# Substitutions in a nanobody directed at CutA

A binder at this site on CutA, a cation tolerance protein from Opitutaceae, faced a mixed chemical problem. Acidic side chains and exposed loop backbone needed polar partners to replace water, while neighbouring aromatic rings offered nonpolar surface to cover.

Target sequence: MRLGWTTLSERADAEKLARAAVAQGLAACVKIEGPICSVYRWQGKVEEALEYRLCFKLLPEHSAALEALVHRLHPYDIPEWVCVDAAQISEKYLSWAQQPC

Starting nanobody: QVQLVESGGGLVQAGDSLRLSCAASGRTFSKYSYGWFRQALGKEREFVAVITSTNGRTYYTDSVKGRFTISRDNAKNTVYLQMNSLKPEDTAVYYCARVSIGRGTATRPKLKIDYWGQGTQVTVSS

In silico complex, binder last:
Amino acid sequence: MRLGWTTLSERADAEKLARAAVAQGLAACVKIEGPICSVYRWQGKVEEALEYRLCFKLLPEHSAALEALVHRLHPYDIPEWVCVDAAQISEKYLSWAQQPC
Amino acid sequence: QVQLVESGGGLVQAGDSLRLSCAASGRTFSKYSYGWFRQALGKEREFVAVITSTNGRTYYTDSVKGRFTISRDNAKNTVYLQMNSLKPEDTAVYYCARVSIGRGTATRPKLKIDYWGQGTQVTVSS
Repeated sequence: MRLGWTTLSERADAEKLARAAVAQGLAACVKIEGPICSVYRWQGKVEEALEYRLCFKLLPEHSAALEALVHRLHPYDIPEWVCVDAAQISEKYLSWAQQPC
Repeated sequence: QVQLVESGGGLVQAGDSLRLSCAASGRTFSKYSYGWFRQALGKEREFVAVITSTNGRTYYTDSVKGRFTISRDNAKNTVYLQMNSLKPEDTAVYYCARVSIGRGTATRPKLKIDYWGQGTQVTVSS
């Protein structure tokens, strides 16, 4: 099981991306959190923005296709896409995530 | 070096339509996002519209939403701004730009400007 994260400015965009990822079978589920405060450097200045954070639960075999979907639907030219592998996952949850859509 | 050349400006009456074109020189037009900005006499240059590189998603400032349409033709390396229902308030020099889209809102996107065009005058008489 892999966890993937991105952030974006509009909740409607977060919902569209999350629904597309689940509907296409690329993520087992997506958590939408927010608003969050992002602190970042933009053109030499430290800036702040309110964003929505998406956490994708995905099987590793879907990782390339999910990244492609994120880049296709994301409103930014350089979106965040960071993944980690789960160190542990419960058997029941993994079995559910592996079921065909 | 990228050069951006705007065309299609002119004098029109309120309610008319006008289509601006922006021809981009160089390679890799399809990889970049492009936008239109405008500067009225005595005012700062302001964001009008932007279109993304990957999915053709569009962003508009509130005052033009529903009246203006940005589009792109990757085969012709050209960005367009279709301006309908023009108002005297739309009178400005219109600039094409190559941009990078960052964090922001749909009506106030954060834009890094890579290159500016030379500008084309649009004048809307009442």

All structures and binding effects described here, however reasonable, were computed rather than measured. Numbering is sequential along each chain, not by an antibody scheme. Substituted residues always belong to the binder, and their contact partners to the target. Each design was made from, and compared with, the best so far, called the working design.

## Gly102→Val + Ala106→Ser + Lys112→Gln

In CDR3, Gly102 grazed target Trp42 and Tyr76, the Ala106 backbone hydrogen-bonded to Glu10, and Lys112 lay against Trp42 and Gln43. The variant was a better predicted binder and became the working design.

Val102 now covered Trp42, Ser106 kept the backbone bond, and Gln112 made little contact. Binder Ser100 and Ile101 gained contacts with target Ile78. Valine plausibly suited the indole's nonpolar surface, although its contribution was not isolated.

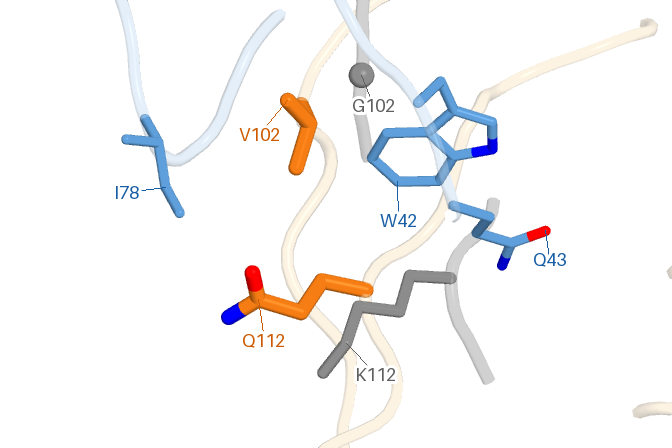
Gly102→Val and Lys112→Gln near target Trp42, Gln43 and Ile78, with old side chains gray, new ones orange and target residues blue. Dashes in these pictures mark polar contacts in a single prediction; the text follows the consensus of the predictions, so the two can differ.

## Ser33→Lys + Ile101→Leu + Gly104→Ile

Ser33 in CDR1 hydrogen-bonded to target Asp77. Ile101 rested on Tyr76 and Asp77 and paired with the backbone of Asp77 and Ile78, while the Gly104 backbone bonded to Ser9. Computed binding went down sharply, and the design was dropped. No reliable pose emerged; larger side chains at two small positions may have crowded the interface.

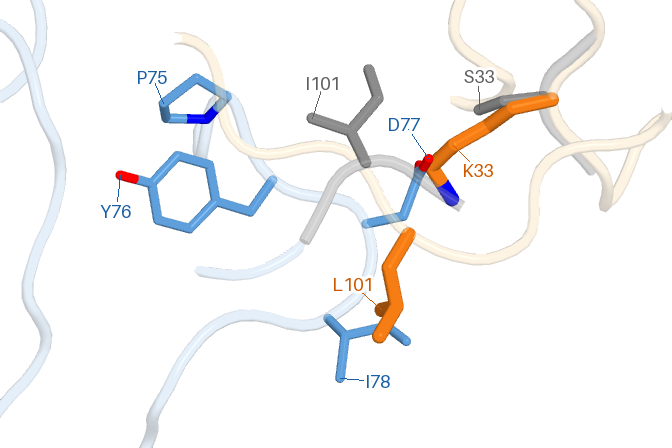
Ile101→Leu and Ser33→Lys, overlaid on the earlier pose, near target Pro75, Tyr76, Asp77 and Ile78.

## Arg57→His + Ser100→Thr

Arg57 in CDR2 formed a salt bridge with target Asp13, and Ser100 touched Ile78. Predicted binding was essentially unchanged, so the working design stood. Thr100 still met Ile78, but His57 had no stable partner, suggesting that the salt bridge was dispensable here.

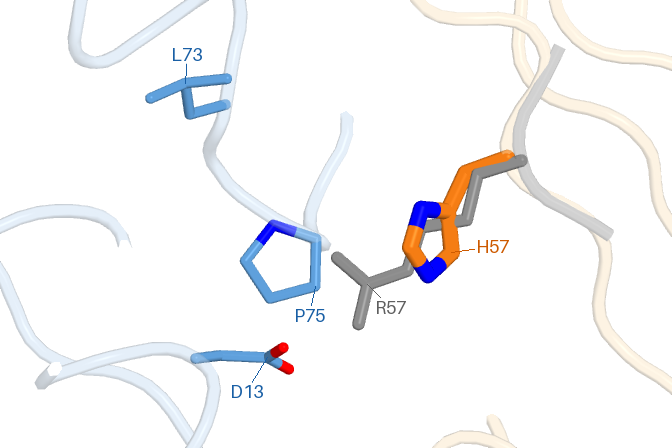
Arg57→His near target Asp13, Leu73 and Pro75.

## Asn55→Gln + Ser100→Gln + Lys110→His

Asn55 in CDR2 brushed target Arg72, and Ser100 contacted Ile78. Lys110 in CDR3 lay on Trp42 and paired with Glu47. There was no clear predicted gain or loss, and nothing was retained. Gln55 stayed peripheral and Gln100 stayed on Ile78. His110 hydrogen-bonded to Tyr40 and Glu47 and rested against Tyr40 and Trp42, perhaps offsetting the lost salt bridge.

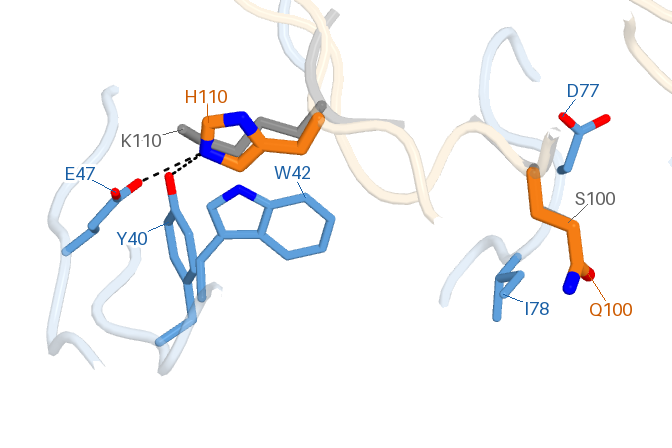
Lys110→His and Ser100→Gln with target Tyr40, Trp42, Glu47, Asp77 and Ile78.

## Lys110→Arg + Ile113→Val

Lys110 engaged target Trp42 and Glu47, whereas Ile113 had no persistent contact. Computed binding held level, and the working design remained. Arg110 reproduced both interactions, as might be expected of another long, positively charged side chain. Val113 stayed off the target.

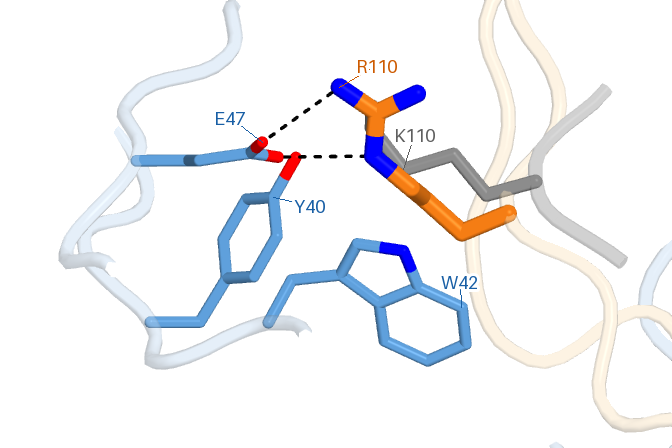
Lys110→Arg beside target Tyr40, Trp42 and Glu47.

## Ser53→Asn + Lys110→Gly

Ser53 in CDR2 only just reached target Asp77, while Lys110 spanned Trp42 and Glu47. The pair was predicted to destabilize the complex severely and was discarded. The binder could not be placed with confidence. Glycine removed both charge and packing surface, but crowding by Asn53 was also possible.

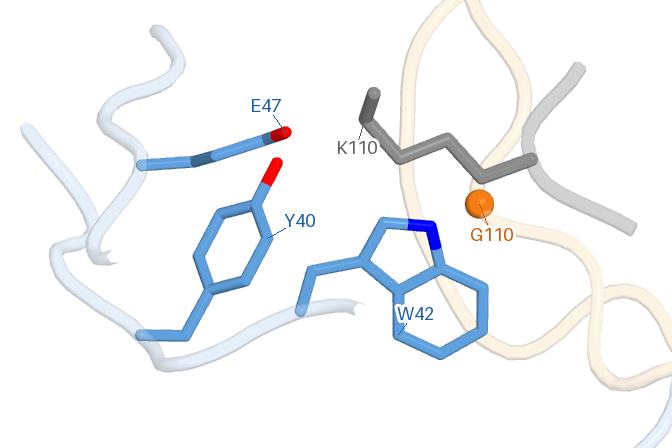
Lys110→Gly beside target Tyr40, Trp42 and Glu47.

## Ser100→Lys + Gly104→Pro

Ser100 lay against target Ile78, and Gly104 bonded through its backbone to Ser9. This design was a poorer predicted binder and was set aside. Lys100 added contact with Asp77, and Pro104 kept the Ser9 bond while reaching Tyr76. However, binder Ile101 left Tyr76, binder Arg103 lost its packing against Glu51, and binder Tyr59 lost a hydrogen bond to the Pro75 backbone. Rigid proline may have distorted CDR3.

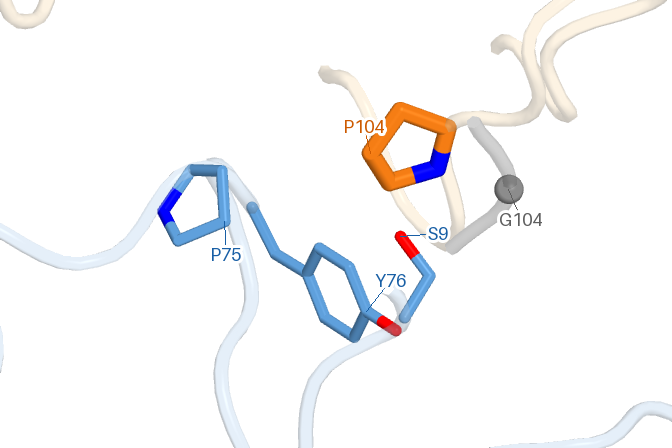
Gly104→Pro near target Ser9, Pro75 and Tyr76.

## Ser33→Phe + Thr54→Glu + Thr105→Phe

Ser33 bonded to target Asp77. Thr54 in CDR2 skimmed His71 and Arg72, and Thr105 in CDR3 skimmed Ser9 and Glu10. A large predicted loss ruled the design out. No dependable pose was obtained, but Phe33 lacked serine's hydroxyl, and Glu54 may have been repelled by Asp77.

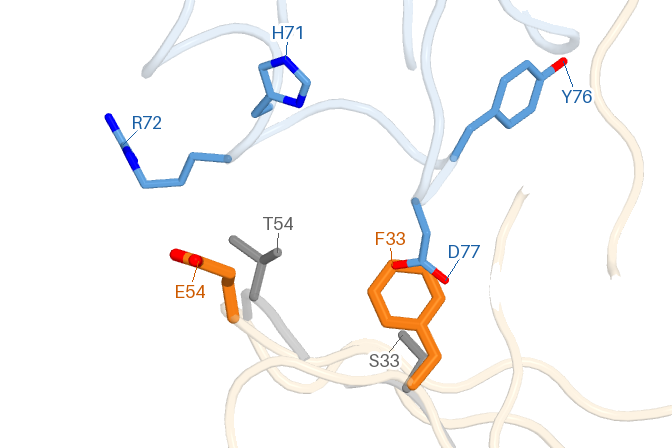
Ser33→Phe and Thr54→Glu, overlaid on the earlier pose, near target His71, Arg72, Tyr76 and Asp77.

## Thr54→Arg + Ser100→Gln

Thr54 made only glancing contact with target His71 and Arg72, and Ser100 sat on Ile78. The substitutions were predicted to boost binding, and both were carried forward.

Arg54 hydrogen-bonded to the backbone of His71 and His74 and formed a salt bridge with Asp77. Its guanidinium group suited this helix end, where backbone carbonyls lay near a carboxylate. Gln100 merely preserved the Ile78 contact, making arginine the likelier contributor.

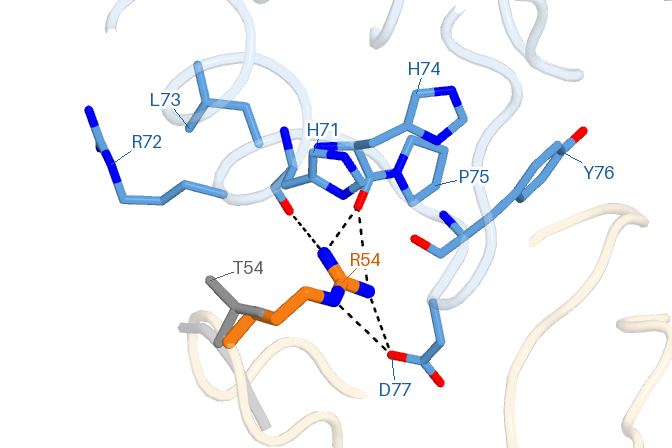
Thr54→Arg beside the target segment from His71 to Asp77.

## Thr52→Asn + Asn55→Gln

Thr52 in CDR2 had no lasting contact, while Asn55 now hydrogen-bonded to the backbone of target Arg72. Computed binding went up, and this became the working design. Asn52 lightly touched Asp77, and Gln55 settled against Arg72 and Leu73. Glutamine's reach may have helped, but it had appeared earlier in a neutral design, so any benefit probably depended on its neighbours.

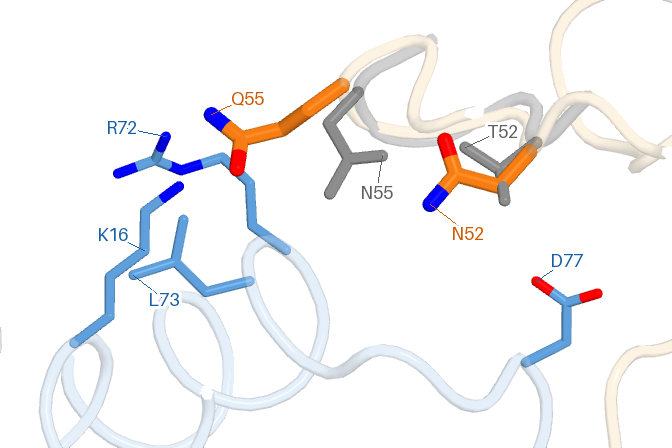
Asn55→Gln and Thr52→Asn near target Lys16, Arg72, Leu73 and Asp77.

## Gly104→Ala + Arg108→Ser + Lys110→His

Gly104 bonded to target Ser9, Arg108 in CDR3 had no regular partner, and Lys110 met Trp42 and Glu47. The combination was predicted to diminish binding and was not kept. Ala104 added contact with Tyr76, and His110 hydrogen-bonded to Tyr40, Trp42 and Glu47. These additions may have been outweighed by the loss of hydrogen bonds from binder Ser106 to Glu10 and from binder Tyr59 to Pro75.

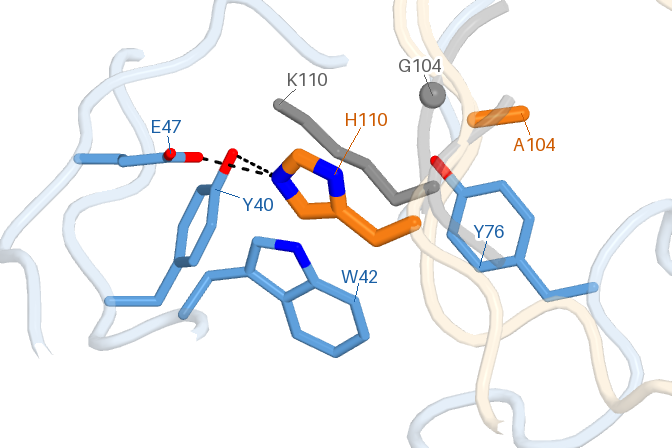
Lys110→His and Gly104→Ala with target Tyr40, Trp42, Glu47 and Tyr76.

## Gly104→Ala + Lys110→His

The Ser9 partner Gly104 and the Trp42 and Glu47 partner Lys110 were replaced with binder Arg108 left intact. The result was a predicted loss, leaving the working design in place. Ala104 again reached target Tyr76, and the same bonds to Glu10 and Pro75 disappeared. The preceding loss therefore had not required Arg108→Ser.

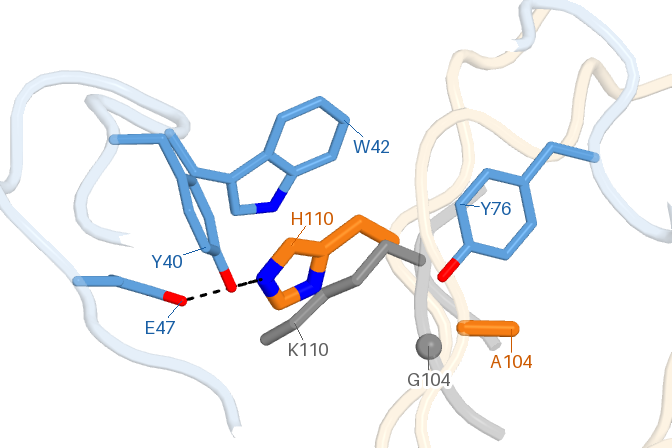
Lys110→His and Gly104→Ala near target Tyr40, Trp42, Glu47 and Tyr76.

## Arg108→Ser + Lys110→His

Here the unengaged Arg108 was replaced together with Lys110, the partner of target Trp42 and Glu47. Computed binding scarcely moved, and neither substitution was adopted. His110 contacted Tyr40, Trp42 and Glu47, while the bonds to Glu10 and Pro75 survived. Comparison with the triple substitution singled out Gly104→Ala as the liability, perhaps because even a methyl group shifted the loop.

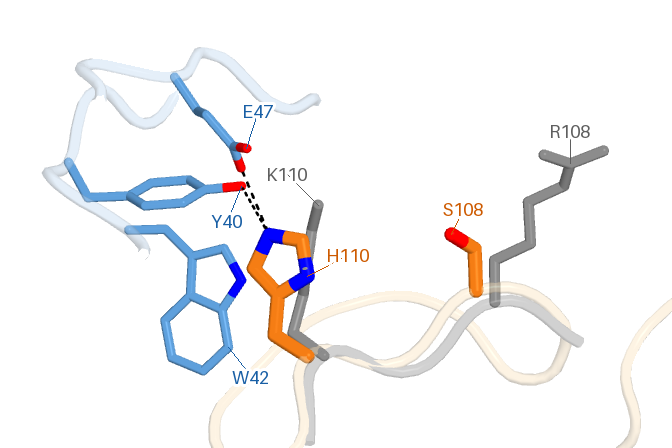
Lys110→His and Arg108→Ser with target Tyr40, Trp42 and Glu47.

## Arg57→Ser + Val102→Thr + Thr105→Pro

Arg57 paired with target Asp13, Val102 covered Trp42, and Thr105 grazed Ser9 and Glu10. The variant, a poorer predicted binder, was rejected. Ser57 lost the salt bridge, Thr102 brought a polar side chain against Trp42, and Pro105 remained marginal. Because losing that bridge had been tolerated before, the added polarity or proline's rigidity seemed more likely causes.

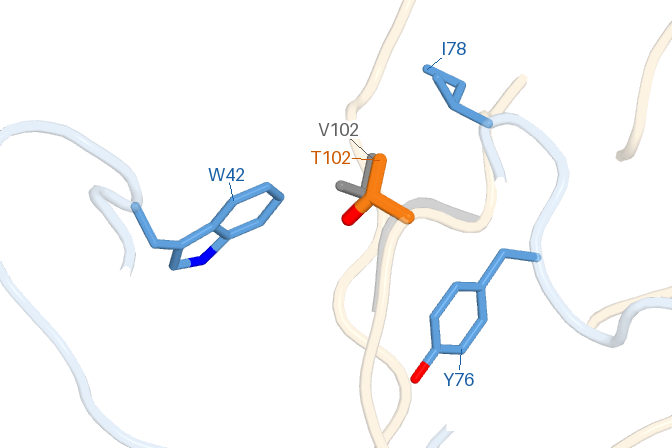
Val102→Thr near target Trp42, Tyr76 and Ile78.

## Arg54→Lys + Arg57→Lys + Lys110→Leu

Arg54 bonded to the backbone of target His71, His74 and Tyr76, lay on Arg72 and paired with Asp77. Arg57 paired with Asp13, and Lys110 engaged Trp42 and Glu47. Computed binding went down, and the design was abandoned.

Lys54 kept the backbone bonds but not the Asp77 bridge, and Leu110 covered Tyr40 and Trp42 but gave up Glu47. Lys57 bridged both Glu10 and Asp13, which apparently did not compensate.

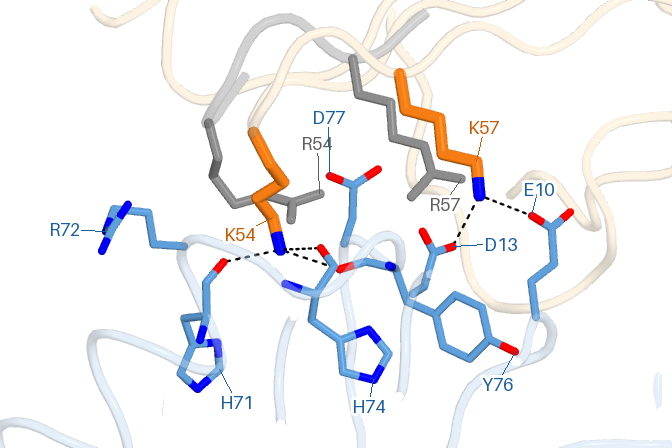
Arg54→Lys and Arg57→Lys with target Glu10, Asp13, His71, Arg72, His74, Tyr76 and Asp77.

## Val99→Gly + Gly104→Ala

Val99 in CDR3 brushed target Asp77, and Gly104 bonded to Ser9. These substitutions were predicted to destabilize the complex and were not retained. Ala104 touched Tyr76, and binder Ser53 and Gln55 gained hydrogen bonds. Yet binder Ser106 lost a bond to Glu10, Tyr59 its bond to Pro75, and Ile101 its packing against Asp77. This resembled the earlier Ala104 designs, although Gly99 may also have loosened the loop.

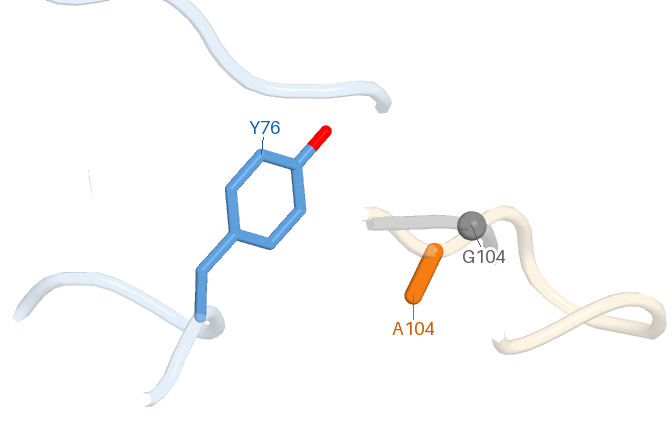
Gly104→Ala beside target Tyr76.

## Arg54→Ile + Ser106→Val

Arg54 held target Asp77 and the nearby backbone, while Ser106 bonded to Glu10 through both backbone and side chain. The predicted loss was large, and the working design stood. Ile54 retained only packing against Arg72, and Val106 hardly reached Glu10. Neither side chain could donate a hydrogen bond, which probably explained the decline.

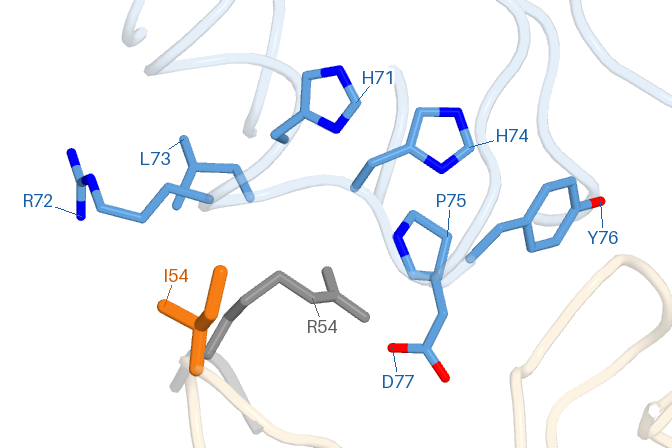
Arg54→Ile beside the target segment from His71 to Asp77.

## Gln100→Tyr + Lys110→Ile + Leu111→Ala

Gln100 rested on target Ile78, Lys110 engaged Trp42 and Glu47, and Leu111 skimmed Trp42. The set was predicted to diminish binding and was dropped. Tyr100 added contact with Asp77, and Ala111 remained peripheral. Like leucine before it, Ile110 kept Trp42 but lost Glu47, suggesting that nonpolar contact alone was insufficient there.

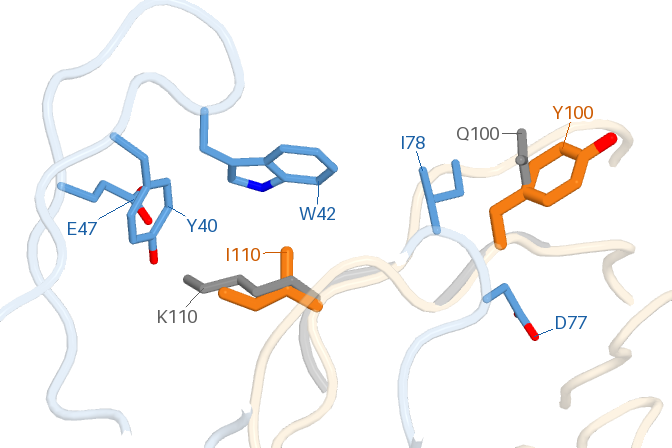
Lys110→Ile and Gln100→Tyr with target Tyr40, Trp42, Glu47, Asp77 and Ile78.

## The final design and what the predictions favored

The best design carried Thr52→Asn + Thr54→Arg + Asn55→Gln + Ser100→Gln + Gly102→Val + Ala106→Ser + Lys112→Gln. It was a far better predicted binder than the starting nanobody, although its interface was modelled with only moderate confidence.

Final sequence: QVQLVESGGGLVQAGDSLRLSCAASGRTFSKYSYGWFRQALGKEREFVAVINSRQGRTYYTDSVKGRFTISRDNAKNTVYLQMNSLKPEDTAVYYCARVQIVRGTSTRPKLQIDYWGQGTQVTVSS

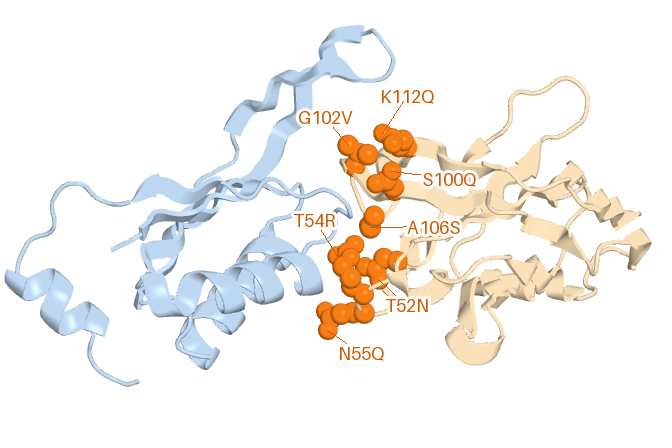
The final complex, with the target pale blue, the binder pale orange and side chains that differ from the start as orange spheres.

The predictions favored hydrogen-bond donors around target Asp77 and the preceding backbone, supplied by binder Ser33, Arg54, Tyr59 and the Ile101 backbone. At target Trp42, they favored nonpolar Val102 and a residue at binder position 110 that could both cover the ring and bond to Glu47, namely lysine, arginine or histidine. Binder Arg103, never varied, similarly combined aromatic packing with a salt bridge to Glu51, and Ser106 offered a hydroxyl to Glu10. Binder position 100 tolerated serine, threonine or glutamine.

The predictions disfavored every replacement tried for binder Gly104, even those that added contact. They also disfavored designs with bulky residues at position 33, acidic or aliphatic residues at 54, or glycine or aliphatic residues at 110, although those substitutions were always accompanied by others.